# Designing a nanobody against a TusA family sulfurtransferase

The target was a sulfurtransferase TusA family protein from Rhodospirillales.

Target sequence: MGDTTVLDVKGLGCPVPILRANRAVKEMIPGDTLEILATDSDAPQDFEIFCDNTGHRYLGCEKQDDVFVIRLEIVT

Starting nanobody (both chains numbered sequentially): QVQLVESGGGSVQAGGSLRLSCAASGVTDDDFYEGWFRQAPGKQREFVAAIDWDGSPIYYADSVKGRFTITRDNAKNTMYLQMDSLKPEDTAVYYCNAWSEDAISYDDIYWGQGTQVTVSS

Modelled complex:
């Protein structure tokens, strides 16, 4: 069971959340989970694309009030 | 002061190829991102591709994956977007972009002037 790191990118728009997530995943290890808190309506799709391009596993997106809670798992 | 200059745009028939170039100057950060956005007439701007400071592509839009390739030549401080198998829906103004690793908002993104790509059927 890996650790969870929270990345708060509420209020930030494309492409900034992707850039911050890329920086975060470089410091994480396989099995860890990155939980992204975002408000940009494009963020859930952008993170699916990010996972597809980087090889990390997209775990899903939940919307809590006005915040998207996006989770991905570090694979490499 | 960061300046970005695009080149390589033009007109091509569907199925053709173009290579866009983005020359950057004034970048002082060791770690920065570069990328491309495009905007078709009457549509919102679309994030197309991005590459990190290690030269690793980190994003391709689904609409271009497998057809576009982003690369970087560190010696020339120039980024490229190789566009193959072009389709009429790829017609847009393409903007190169740069931003530091600590970019916080959309306003912290450096933009080029744009280069027109037109794909005829």
């Amino acid at each position: 069971m890996g650790d969870t790191t929270v990345l708060d990118v509420k209020g930030l728009g494309c492409p900034v959340p992707i850039l911050r997530a890329n920086r975060a995943v470089k410091e994480m290890i396989p099995g860890d989970t990155l939980e992204i808190l975002a408000t940009d309506s494009d963020a859930p799709q952008d993170f699916e694309i990010f996972c597809d391009n980087t090889g990390h596993r997209y775990l899903g997106c939940e919307k809590q009030d006005d915040v998207f809670v996006i989770r991905l798992e570090i694979v490499t | 002061q960061v300046q970005l200059v695009e080149s390589g745009g033009g007109s091509v028939q569907a199925g053709g190829s173009l290579r866009l170039s983005c020359a950057a100057s004034g970048v002082t950060d060791d770690d920065f991102y570069e990328g491309w956005f495009r905007q078709a007439p009457g549509k919102q701007r679309e994030f197309v591709a991005a590459i990190d400071w290690d030269g690793s592509p980190i994003y391709y839009a689904d609409s271009v994956k497998g057809r576009f390739t982003i690369t970087r030549d560190n010696a020339k401080n120039t980024m490229y977007l190789q566009m193959d198998s072009l389709k009429p829906e790829d017609t847009a103004v393409y903007y190169c972009n740069a931003w530091s690793e600590d970019a916080i908002s959309y306003d912290d993104i450096y933009w080029g002037q744009g280069t027109q790509v037109t794909v005829s059927s």

All structures and binding effects here were computed, and only experiments could confirm them.

## E101Q and Y106L

Swapping E101Q and Y106L into the nanobody's CDR3 was predicted to be tolerated, with little change. Glutamine still packed against target R23 but lacked the charge for glutamate's salt bridge, while position 106 only grazed the target with either side chain. The starting sequence remained the template, the best design so far and the basis for the next swaps.

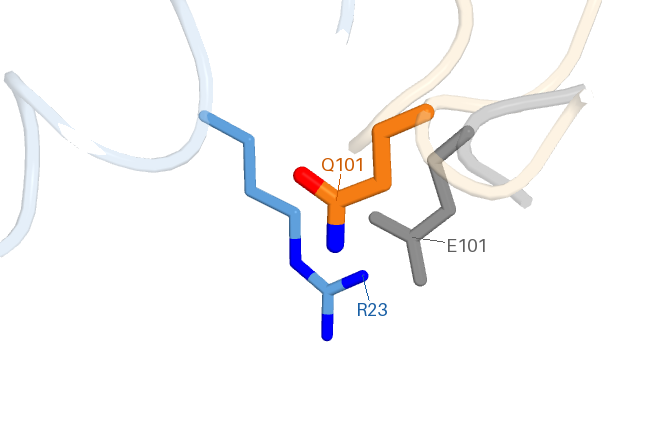
E101Q beside target R23, with the old side chain gray, the new one orange and target residues blue. The close-ups each come from a single predicted structure, whose polar contacts are dashed; some don't hold up in repeat predictions, and the text doesn't count them.

## D54N and Y59W

The CDR2 swaps D54N and Y59W were predicted to be tolerated, about level with the template, which stayed. Neutral N54 lost the salt bridge to target K26. W59 gave up tyrosine's hydrogen bond to target D46, but kept packing on D46 and I49 and reached I18. Extra packing may have offset the polar losses.

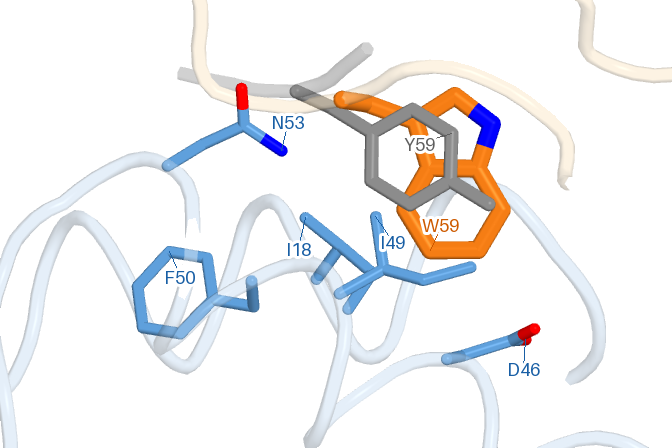
Y59W with target I18, D46, I49, F50 and N53.

## D52L and Y59E

Combining D52L and Y59E in CDR2 was predicted to be severely damaging. No reliable binding arrangement emerged, so the new contacts were unknown. Leucine could not replace the salt bridge to target K26, and glutamate may have been repelled by target D46, which tyrosine had hydrogen-bonded.

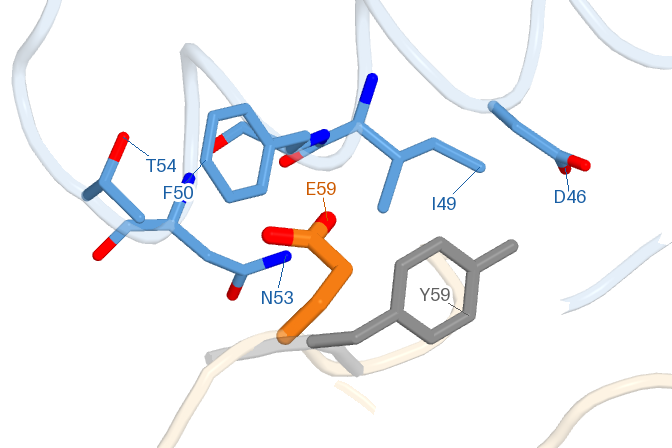
Y59E overlaid on the template's pose, near target D46, I49 and F50.

## D52V and D54Y

D52V with D54Y was predicted to be damaging. The swaps removed both CDR2 carboxylates that had paired with target K26, and the complex could not be modelled with confidence. Since losing D54 had been tolerated earlier, binder D52 may have been the more important partner.

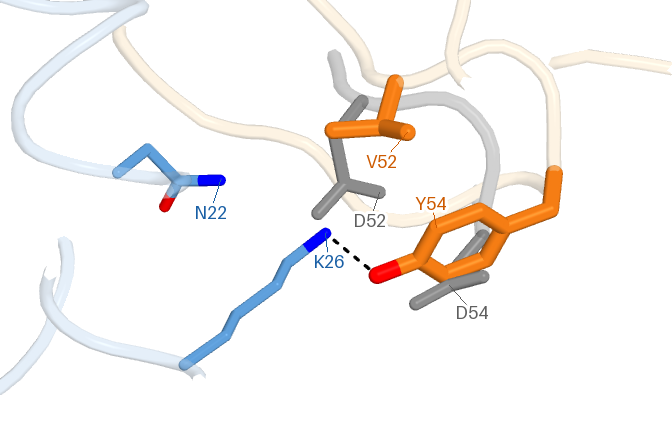
D52V and D54Y near target N22 and K26.

## E101A and Y106N

In CDR3, E101A and Y106N were predicted to be advantageous and were carried into the template. Position 101 traded its packing and salt bridge with target R23 for a backbone hydrogen bond to it. N106 lightly brushed target G13 through V16, and binder A103 lost its backbone bond to target R20. Smaller side chains may have let the loop settle differently, though the contacts did not clearly explain the gain.

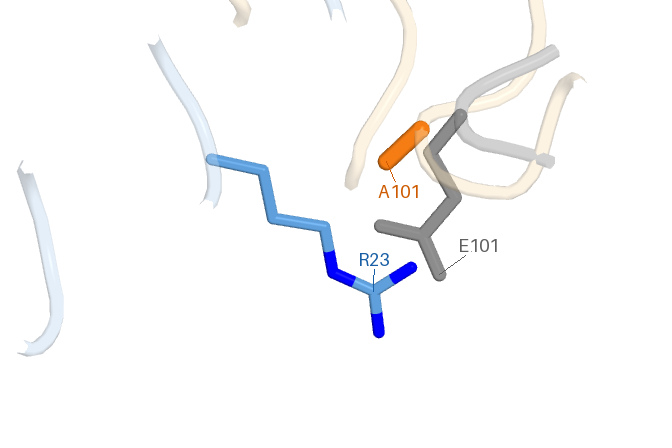
E101A beside target R23.

## Y33F, W53D, W99Y and N106T

Together, Y33F, W53D, W99Y and N106T were predicted to be damaging. In CDR1, F33 still packed on target L19 but lost tyrosine's hydrogen bonds to L19, N22 and R23. In CDR2, position 53 exchanged aromatic packing on target K26 for a salt bridge to R23. In CDR3, Y99 covered target V16 and L19 instead of P15 and L19, and T106 made only faint contact.

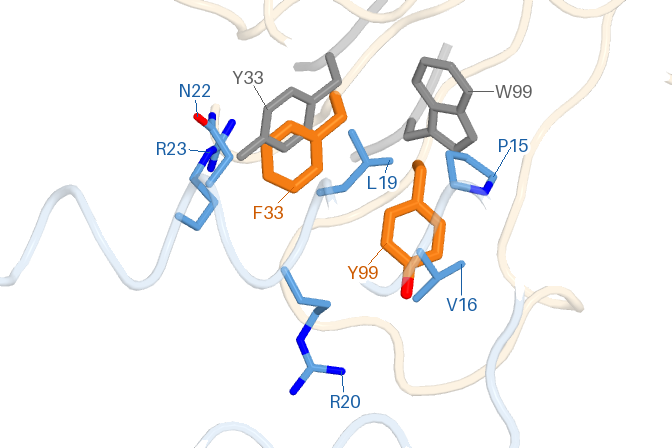
Y33F and W99Y with target P15, V16, L19, N22 and R23.

## Y33F, D54E, W99Y and D102E

The design with Y33F, D54E, W99Y and D102E was predicted to be advantageous and became the template. F33 packed on target L19, N22 and R23, and Y99 on V16, L19 and R20. E54 preserved the salt bridge to target K26, while E102 lost aspartate's bridge to R23. Binder A103 gained a backbone bond to that arginine.

Both aromatic swaps had appeared in the preceding design, so its setback probably involved W53D or N106T.

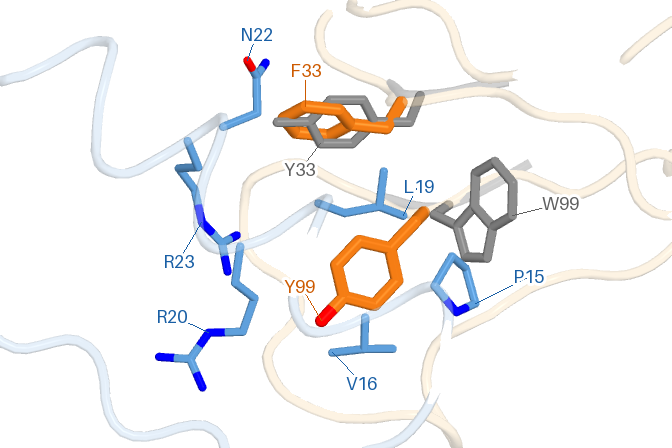
Y33F and W99Y with target V16, L19, R20, N22 and R23.

## F33E, I58L, Y99F and N106G

A heavily damaging effect was predicted for F33E, I58L, Y99F and N106G. E33 bonded to target N22 and R23 but put a charge against nonpolar L19. In CDR2, L58 kept isoleucine's packing on target N22 and F50 but not T54. F99 shifted from target V16 and R20 toward P15, and G106 lost asparagine's hydrogen bond to the target G13 backbone. The new polar contacts apparently could not compensate.

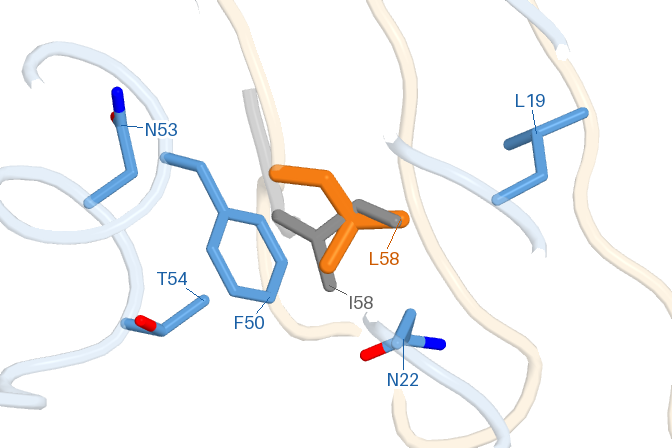
I58L with target N22, F50 and T54.

## P57R and I58R

Placing P57R and I58R in CDR2 was predicted to be strongly damaging, and no dependable pose was found. Proline had only skimmed target N53, but isoleucine had packed against target N22, F50 and T54. Long, charged arginines probably fitted this partly nonpolar surface poorly.

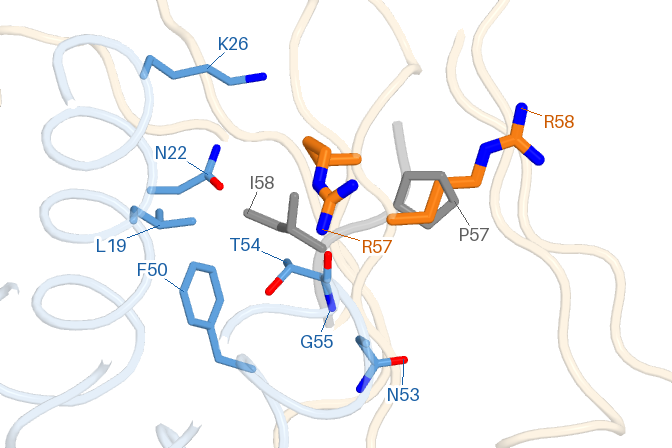
P57R and I58R overlaid on the template's pose, near target N22, F50, N53 and T54.

## I104Q and I109G

The CDR3 pair I104Q and I109G was predicted to be advantageous, and both swaps joined the template. Q104 made a backbone hydrogen bond to target R20, which isoleucine had only brushed. G109 gave up packing on target P15 and V16, while binder F33 moved from target N22 and R23 onto P15 and I18. Binder D52 gained a hydrogen bond to target N22. Removing bulk may have allowed a better fit, though neither swap was tested alone.

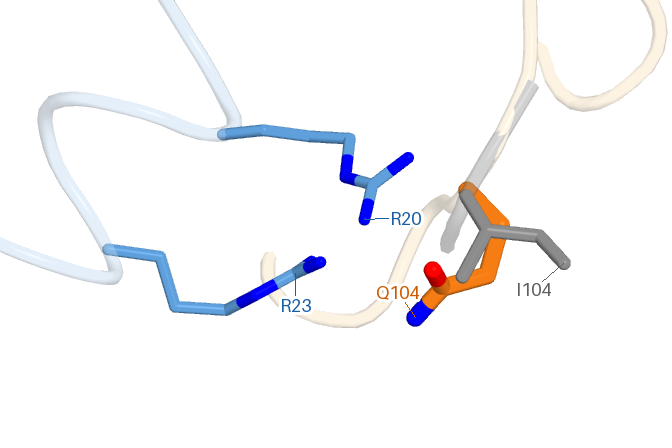
I104Q beside target R20 and R23.

## D31G and A103T

D31G and A103T were predicted to be very damaging. Position 31 in CDR1 made no lasting target contact before or after. In CDR3, T103 lost alanine's backbone bond to target R23, and binder F33 slipped off target P15 and I18. Branched threonine may have disturbed the loop, although an indirect effect of glycine remained possible.

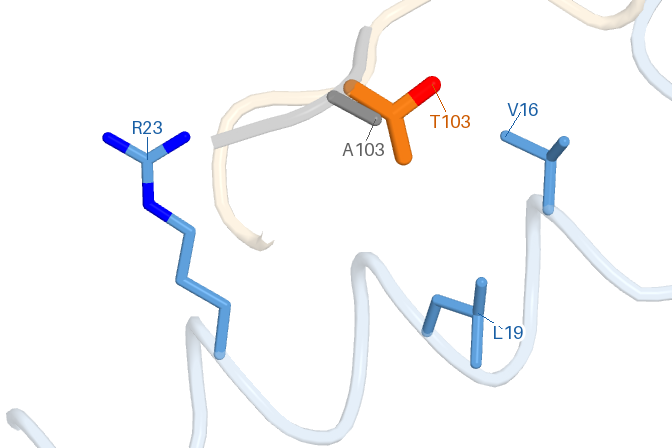
A103T with target V16, L19 and R23.

## D52N, Y99L, Q104R and N106D

The swaps D52N, Y99L, Q104R and N106D were predicted to be severely damaging. N52 lost aspartate's bonds to target N22 and K26. L99 retained only L19 from the target's P15, V16 and L19 patch, suggesting that it covered less than a ring could. R104 and D106 lost the hydrogen bonds to target R20 and G13, respectively.

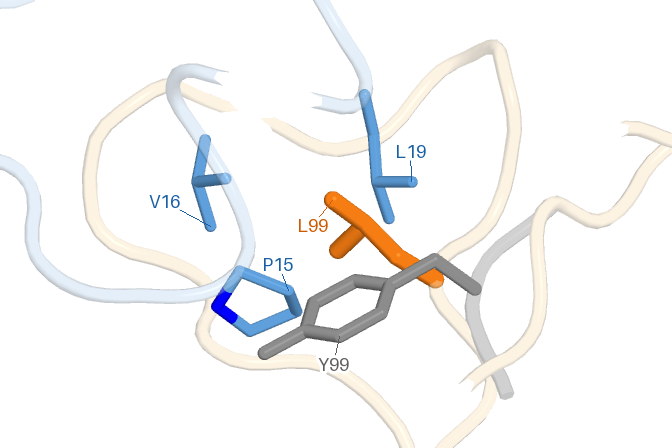
Y99L with target P15, V16 and L19.

## D52Y, E54L, I58D and N97T

For D52Y, E54L, I58D and N97T, the predicted effect was highly damaging. The nanobody shifted, and its framework F37 and F47 left target P15. Y52 packed on target I18, but neither it nor L54 could bridge to K26. D58 lost isoleucine's packing, and T97 in CDR3 lost a faint touch on target P15. Nonpolar groups replacing charges, and the reverse, probably left CDR2 mismatched.

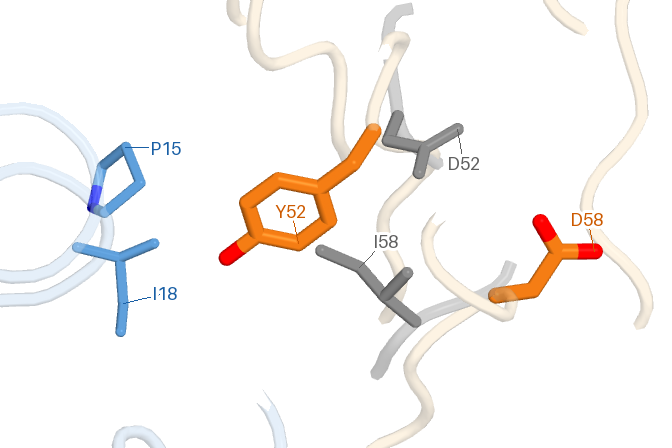
D52Y and I58D with target P15 and I18, the template overlaid on the new pose.

## Q104S and N106D

Q104S with N106D was predicted to be strongly damaging. S104 lost the backbone bond to target R20. D106 still hydrogen-bonded to target G13 but packed on L12 instead of G13 and V16. Binder W53 and E54 also lost some packing, so small CDR3 changes seemed to affect CDR2 as well.

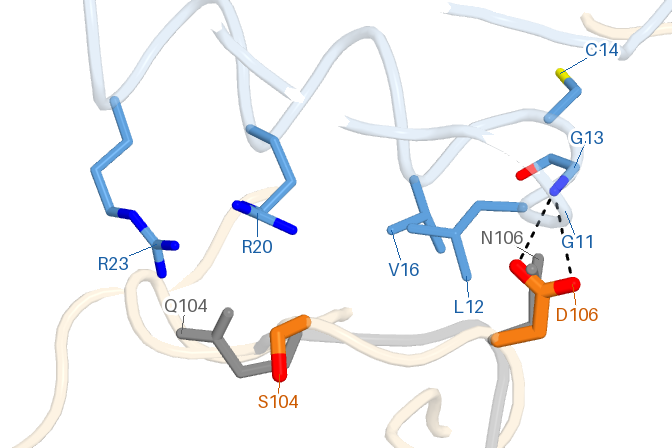
Q104S and N106D with target L12, G13, V16 and R20.

## F33V, Y99A, A103L and S105P

F33V, Y99A, A103L and S105P were predicted to be severely damaging. V33 packed only on target L19 and A99 scarcely reached it, surrendering the rings' contacts with P15, V16 and I18. L103 lost the backbone bond to target R23. P105 added packing on target L12, apparently too little in return.

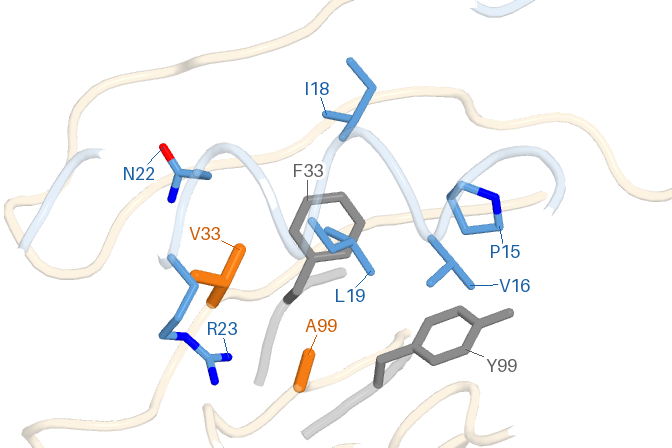
F33V and Y99A with target P15, V16, I18 and L19.

## P57K and Y99S

A very damaging result was predicted for P57K with Y99S. Lysine, like proline, only skirted the target. Small, polar S99 lost tyrosine's packing on target P15, V16 and L19, a likely contributor, and binder D52 let go of target N22 and K26.

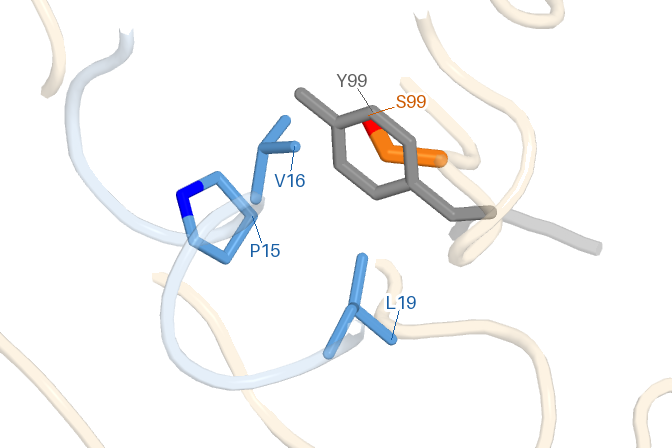
Y99S with target P15, V16 and L19.

## D52E and Y99G

D52E and Y99G were predicted to be heavily damaging. G99 had no side chain to cover the target's nonpolar patch, and the pose moved. E52 kept its charge but paired with target R23 instead of N22 and K26. Either its extra length or the missing ring could have driven the shift.

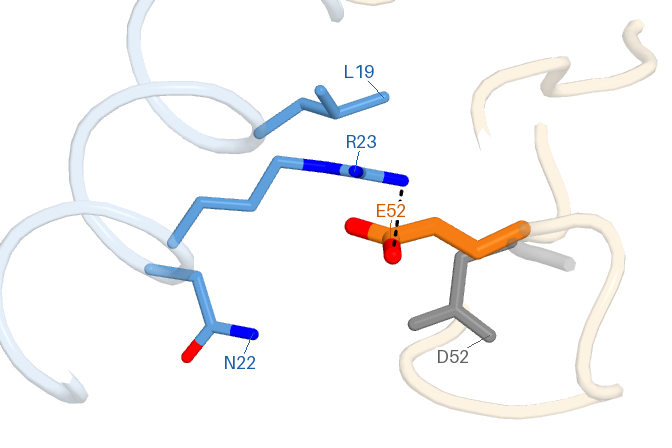
D52E with target L19, N22 and R23, the template overlaid on the new pose.

## Q104R and N106D

Pairing Q104R with N106D was predicted to be strongly damaging. The hydrogen bonds to target R20 and G13 both disappeared, and R104 may have been repelled by target R20 and R23. Every design containing N106D had fared badly, but each had also changed position 104, so their effects could not be separated.

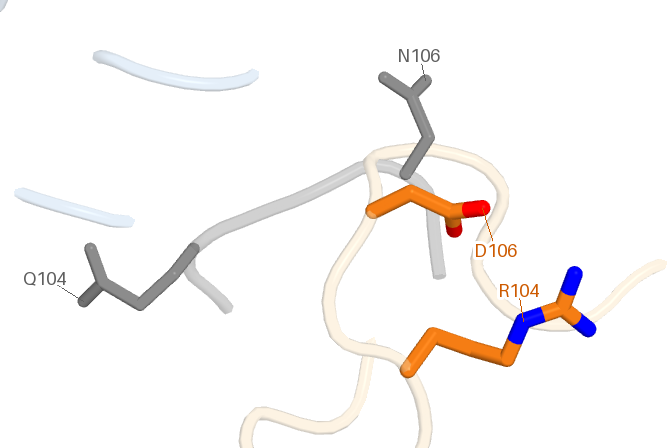
Q104R and N106D, with the template overlaid on the new pose and no target residue close enough to show.

## What the predictions favored

The best design was the template completed by I104Q and I109G, which also carried Y33F, D54E, W99Y, E101A, D102E and Y106N. Its predicted binding was far better than the start's, with a confidently modelled interface.

Final nanobody: QVQLVESGGGSVQAGGSLRLSCAASGVTDDDFFEGWFRQAPGKQREFVAAIDWEGSPIYYADSVKGRFTITRDNAKNTMYLQMDSLKPEDTAVYYCNAYSAEAQSNDDGYWGQGTQVTVSS

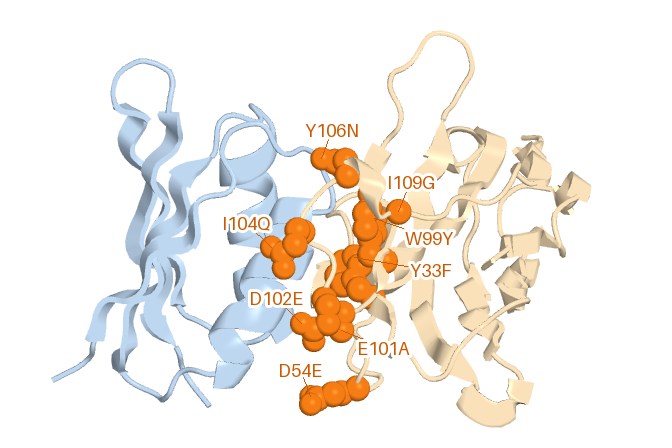
The final complex, with the target pale blue, the nanobody pale orange and side chains changed from the start as orange spheres.

The predictions favored aromatic cover for the target's nonpolar patch at P15, V16, I18 and L19, supplied by binder F33 and Y99, with framework F37 and F47 against target C14 and P15.

In CDR2, they favored a short acid at binder position 52 for target N22 and K26, supported by W53 and E54. Nonpolar binder I58 suited target F50, and an aromatic at binder position 59 suited target D46 and I49.

In CDR3, binder A101, A103 and Q104 held target R20 and R23 through backbone hydrogen bonds, while neutral binder N106 bonded to target G13. Salt bridges to target R23 were not needed.

Although swaps were always tested in groups, the predictions argued against replacing binder D52, losing the ring at 33 or 99, putting charge at 58, enlarging A103, or exchanging Q104 and N106 together.